User: What is the starting design, and how does it sit on its target?

Model: It is a 75-residue minibinder against the protein component of ribonuclease P from Legionella pneumophila.

Target: MFAFKKAQRLLKKNDFDFVFESAKKITTEDFIFLFRENKLGYARLGLALSKKMIAKAHDRNRIKRLLRESFRHTNLPAVDIIILARPGLAKKTNLGINTKLNKTWEKLTSCYGK

Starting binder: SEEERDNLIIAAARSSWRLRRLLREGGSEAEIRRVARETARYLHLLFGVGLDPDGSSPEAILAAAGEQFDFDDED

All structures and binding outcomes here come from computation, not measurement. The binder's first helix lays Ile9, Ile10 and Ala13 on a hydrophobic patch including target Ile32, Leu34 and Leu84. Binder Glu2 and Asp6 pair with target Arg86, while binder Trp17 rests on target Phe16. The binder's acidic tail forms backbone hydrogen bonds with target Leu47, Leu49 and Lys51.

User: Judge the candidate with Arg5→Ile and Glu74→Ser: does predicted binding drop?

Model: No, it holds steady. Arg5 only grazes target Met53 and Pro87, and Ile5 makes no lasting contact. Glu74 has no steady partner, and Ser74 just brushes target Arg9. The starting design remains the current lead.

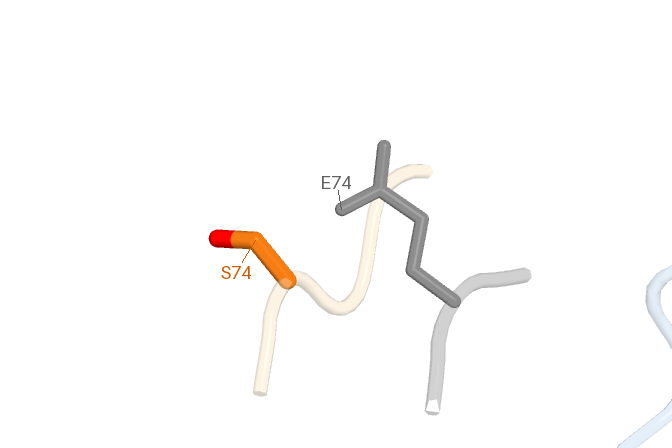
Glu74→Ser, with the old binder overlaid on the new pose, the old side chain gray and the new orange; target residues, blue in close-ups, are too distant to appear. The close-ups each come from a single predicted structure, whose polar contacts are dashed; the discussion ignores those that don't recur across predictions.

User: True or false: Glu38→Leu with Asp72→Glu would cost some binding.

Model: False; predicted binding is retained. Position 38, in the second helix, lacks target contacts either way. Glu72 preserves the aspartate's backbone bond to target Leu47 and salt bridge to Arg68, though it packs less. Neither substitution is kept.

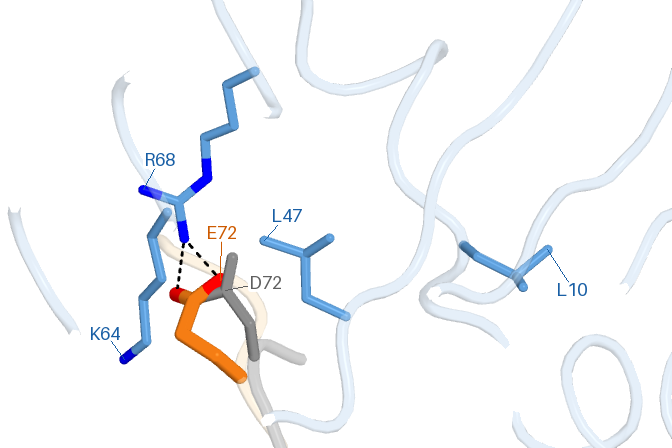
Asp72→Glu beside target Leu10, Leu47, Lys64 and Arg68.

User: Is Arg14→Pro with Asp70→Gln a downgrade from the current lead?

Model: Yes, a predicted downgrade. Pro14 still touches target Phe20, but proline can strain a helix. Neutral Gln70 trades salt bridges with target Arg60 and Lys64 for a hydrogen bond to Arg60, and the tail's backbone bonds to target Lys51 disappear. Either substitution could be responsible.

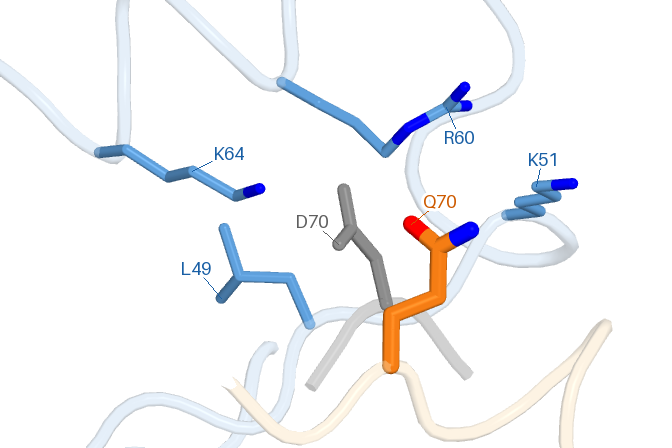
Asp70→Gln among target Leu49, Lys51, Arg60 and Lys64.

User: Does binding drop with Trp17→Val and Arg18→Lys?

Model: No, it is predicted to stay level, and the lead stands. Val17 still meets target Phe16, while Lys18 loses the arginine's salt bridge to target Asp17. Neither the large ring nor that bridge seems essential here.

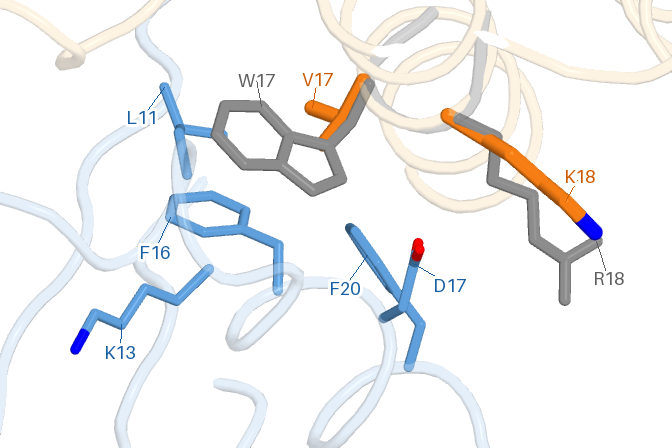
Trp17→Val and Arg18→Lys near target Phe16, Asp17 and Phe20.

User: True or false: Asp70→Trp with Phe71→Leu would weaken binding.

Model: True, predicted binding falls. Leu71 contacts target Ala48 as the phenylalanine does. Trp70 lies against target Leu47, Leu49 and Lys64 but gives up the salt bridges, suggesting that bulk is a poor replacement for charge on this basic surface. The smaller Leu71 may also contribute.

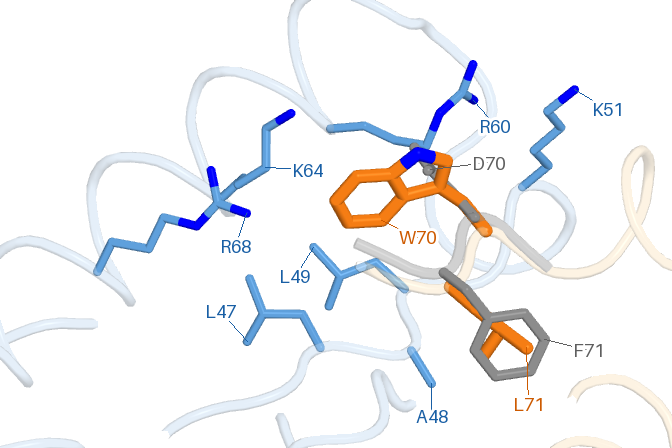
Asp70→Trp and Phe71→Leu with target Leu47, Ala48, Arg60 and Lys64.

User: Should Trp17→Phe with Asp72→Glu count as a downgrade?

Model: No, the prediction is essentially a lateral move. Phe17 reaches target Phe20 and Ala48 as well as Phe16, and Glu72 keeps the bridge to target Arg68. The extra packing brings no clear gain, so the lead is unchanged.

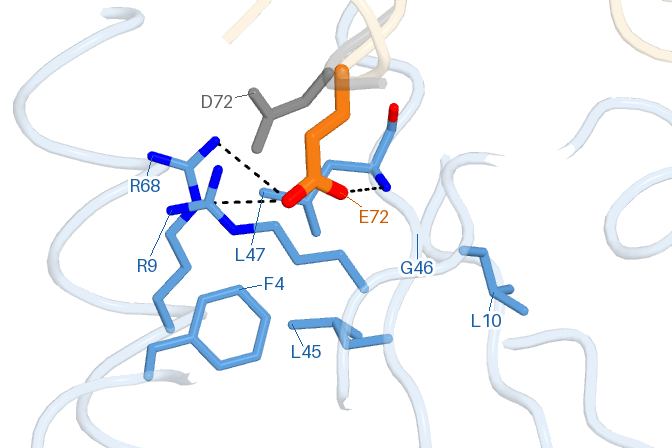
Asp72→Glu near target Arg9, Leu47 and Arg68.

User: Judge Gln68→Asn with Phe69→Trp: does binding drop?

Model: No, predicted binding climbs. Asn68 keeps the backbone bond to target Lys51 and adds contact with Lys52. Where Phe69 only skims the target, Trp69 settles onto Ala48, Leu49 and Ser50. The larger ring plausibly anchors the tail, although the substitutions are not separated. This candidate becomes the current lead.

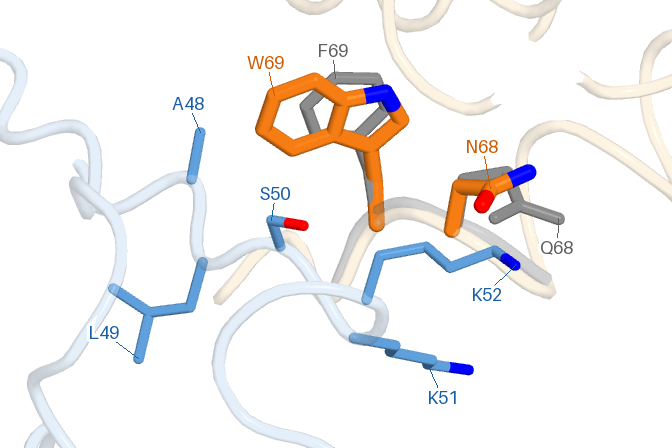
Gln68→Asn and Phe69→Trp along target Ala48 through Lys52.

User: True or false: Trp17→Ile with Asn68→Thr would cost binding.

Model: False; the prediction is about the same, so neither is kept. Ile17 touches target Lys13 and Phe20 besides Phe16. Thr68 loses contact with target Lys52 but retains the bond to Lys51, which needs only its backbone.

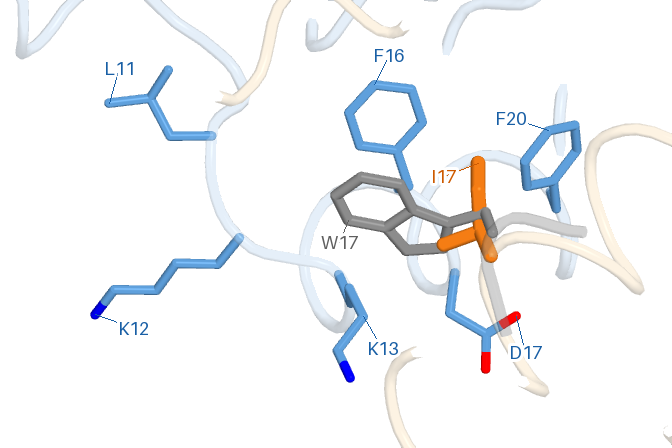
Trp17→Ile beside target Lys13, Phe16 and Phe20.

User: Is Arg14→Ala with Glu74→Ala a step down?

Model: No, a predicted step sideways, leaving the lead in place. Ala14 still contacts target Phe20, now joined by binder Ala13, so the long arginine looks dispensable. Ala74 drops the backbone hydrogen bond Glu74 makes to target Arg9 in this lead, at no evident cost.

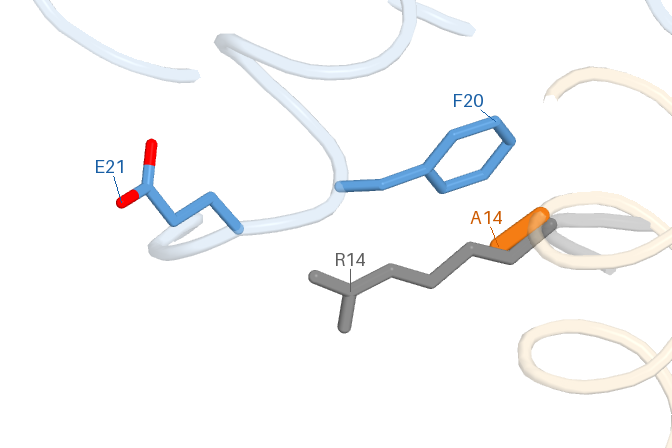
Arg14→Ala facing target Phe20 and Glu21.

User: Does binding fall with Trp17→Tyr and Glu74→Ala?

Model: No, predicted binding holds, and the lead stays. Tyr17 takes over the contact with target Phe16, and this time Ala74 keeps the backbone bond to target Arg9. In this pose, position 17 appears to accept varied hydrophobic side chains.

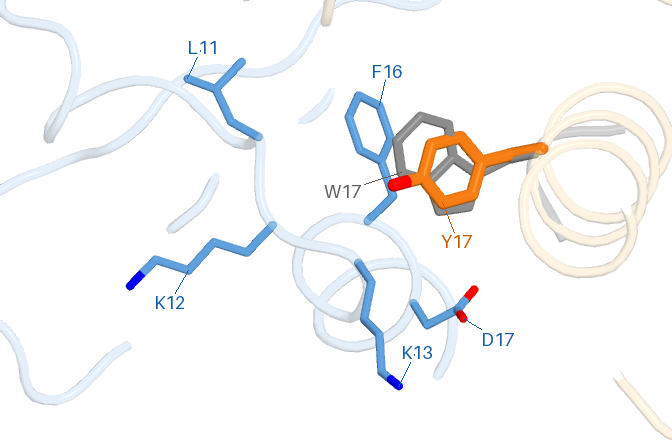
Trp17→Tyr near target Lys13, Phe16 and Asp17.

User: True or false: Asp6→Tyr with Asp70→Glu would sacrifice binding.

Model: True, and the predicted loss is large. Tyr6 replaces a salt bridge to target Arg86 with a hydrogen bond and packs on Thr27 instead of Ile32, while binder Ile9 leaves target Met53 and Leu84. Glu70 keeps its bridges to target Arg60 and Lys64 but packs less. That points toward Tyr6 disturbing the helix's seating, without clearing Glu70.

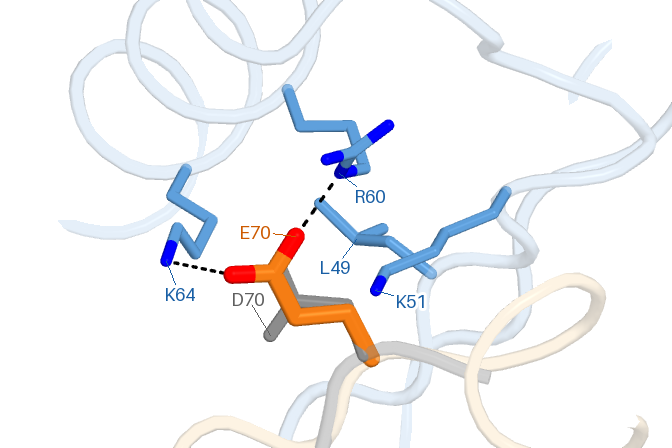
Asp70→Glu among target Leu49, Lys51, Arg60 and Lys64.

User: Would Ile9→Trp with Asp70→Leu be a downgrade?

Model: Yes, a severe one in the prediction. Trp9 retains target Met53 and Leu84 but loses Ile32, and binder Glu2 parts from target Arg86. Leu70 cannot form the aspartate's salt bridges. An oversized ring and a missing charge could both hurt.

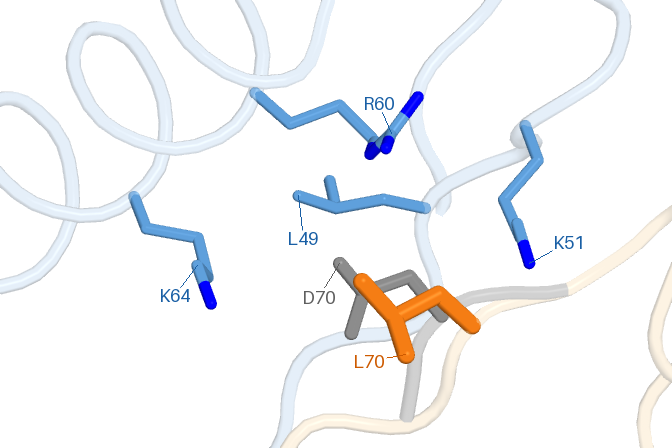
Asp70→Leu with target Leu49, Lys51, Arg60 and Lys64.

User: Judge Glu67→Tyr with Asp72→Glu: does binding drop?

Model: No, predicted binding rises, and this candidate becomes the current lead. Glu67 hardly reaches target Lys51, whereas Tyr67 covers target Ala48, Leu49 and Ser50. The pose shifts, moving binder Trp69 toward target Phe16 and Phe20. Glu72 gives up the aspartate's links to target Arg9, Leu47, Lys64 and Arg68 and rests on Leu10. Since earlier candidates with Glu72 show no gain, tyrosine is the likelier driver, though it is never tested alone.

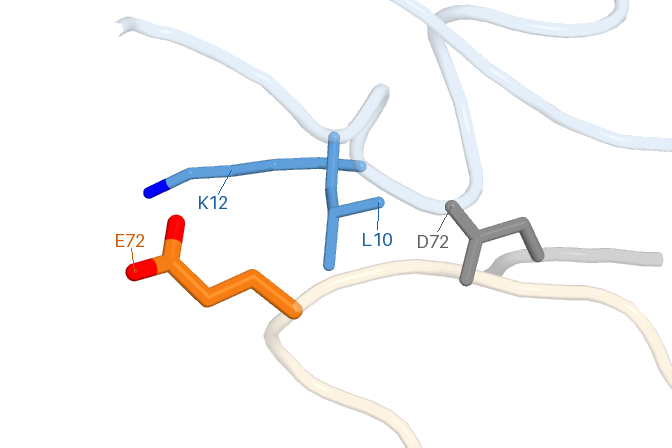
Asp72→Glu near target Leu10 and Lys12, with the old binder overlaid on the new pose.

User: True or false: Arg14→Leu with Phe47→Gln would cost binding.

Model: True, predicted binding falls sharply. Leu14 maintains contact with target Phe20, but Gln47, in the second helix, loses the phenylalanine's hold on target Lys52 and Met53. The pose moves, and binder Ile9 leaves its hydrophobic patch. Given the earlier tolerance of Ala14, the missing ring is the stronger suspect.

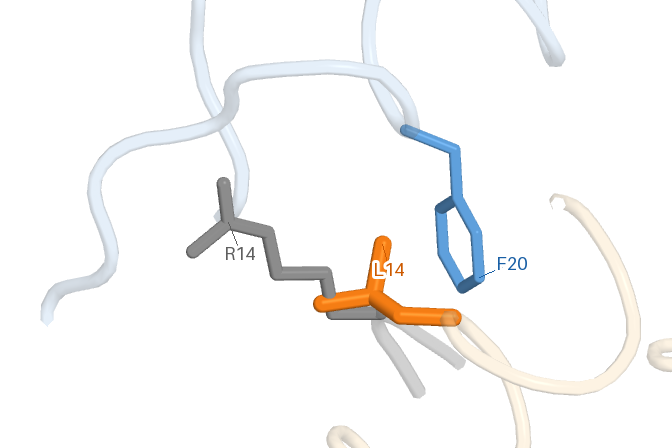
Arg14→Leu beside target Phe20, with the old binder overlaid on the new pose.

User: Is Gly66→Asp with Tyr67→Glu a downgrade?

Model: Yes, a large predicted downgrade. Glu67 abandons the tyrosine's packing on target Ala48 through Ser50, and the pose shifts. Asp66 still bonds to target Lys51, but without glycine's backbone-to-backbone pairing. Added negative charge seems unable to replace the ring, or perhaps glycine's flexibility.

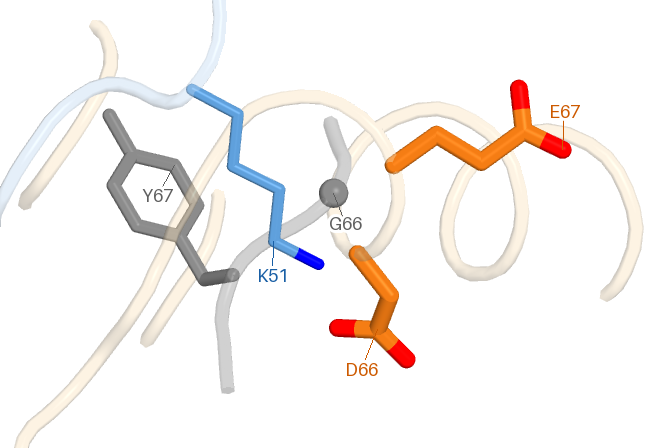
Gly66→Asp and Tyr67→Glu near target Lys51, with the old binder overlaid on the new pose.

User: Does binding drop with Tyr67→Gly and Trp69→Val?

Model: Yes, the predicted drop is steep. Gly67 loses its hold on the target, and Val69 keeps target Ala48 but loses Phe16 and Phe20. Backbone bonds from binder Ala65 and Gly66 to target Ser50 and Lys51 also vanish, suggesting that the rings help hold this stretch in place.

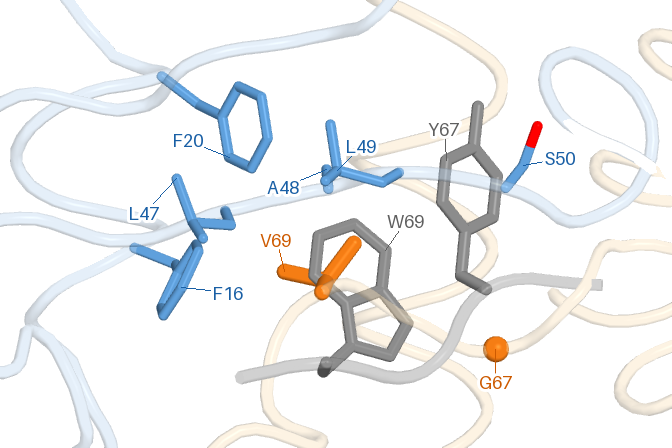
Tyr67→Gly and Trp69→Val near target Phe16, Phe20 and Ala48 through Ser50.

User: True or false: Ile9→Val with Trp17→Phe would weaken binding.

Model: True, predicted binding declines. Val9 touches the same target residues, Ile32, Met53 and Leu84, though it may fill the space less well. Phe17 loses the contact with target Phe20 and hydrogen bond to Asp17 that Trp17 makes in this pose. Phe17 is tolerated in the earlier pose, so either valine or the new setting could explain the decline.

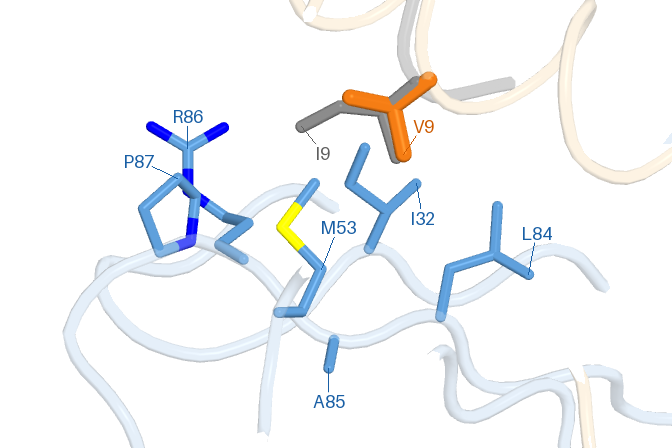
Ile9→Val against target Ile32, Met53 and Leu84.

User: Should Gly66→Glu with Trp69→Phe be considered a downgrade?

Model: Yes, it is predicted to be far worse. Phe69 loses target Phe16 and Phe20 and only grazes Ala48 through Lys51. Glu66 still bonds to target Lys51, but no longer backbone to backbone. The pose shifts and binder Tyr67 leaves target Ala48. Either substitution might unseat the tail.

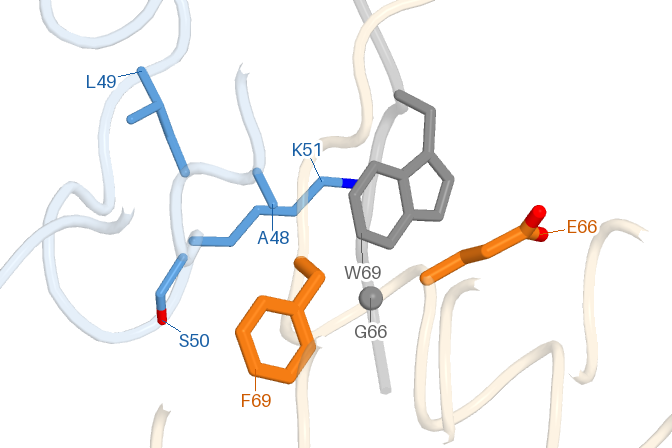
Gly66→Glu and Trp69→Phe along target Ala48 through Lys51, with the old binder overlaid on the new pose.

User: Which design comes out best overall?

Model: The one carrying Glu67→Tyr, Gln68→Asn, Phe69→Trp and Asp72→Glu. It is predicted to bind far better than the start, with a confidently modelled interface.

Final binder: SEEERDNLIIAAARSSWRLRRLLREGGSEAEIRRVARETARYLHLLFGVGLDPDGSSPEAILAAAGYNWDFEDED

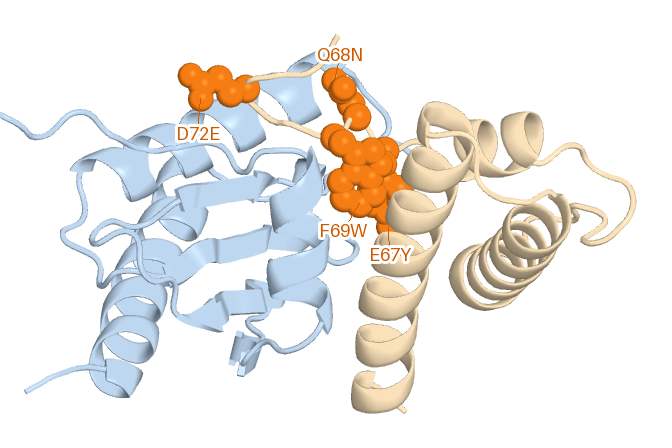
The final complex, with the target pale blue, the binder pale orange and side chains that differ from the start as orange spheres.

User: What does this target want from a binder?

Model: The predictions favor a snug helix and an aromatic, acidic tail. On the helix, they favor isoleucines at 9 and 10 over the patch around target Ile32, and acids at 2 and 6 facing target Arg86. Binder Trp17 and Arg21 engage target Asp17, and Phe47 covers target Lys52 and Met53.

In the tail, they favor glycine at 66, tyrosine at 67 against target Ala48 through Ser50, and tryptophan at 69 against target Phe16 and Phe20. Aspartate suits position 70, pairing with target Arg68 in the final pose. Binder positions 5, 18, 38 and 74 look permissive where tested.

The predictions disfavor bulk at 6, resizing Ile9, proline at 14, a polar residue at 47, replacing Gly66 or Asp70, and shrinking the rings at 67 and 69. Because the substitutions come in pairs, each of these individual preferences remains an inference.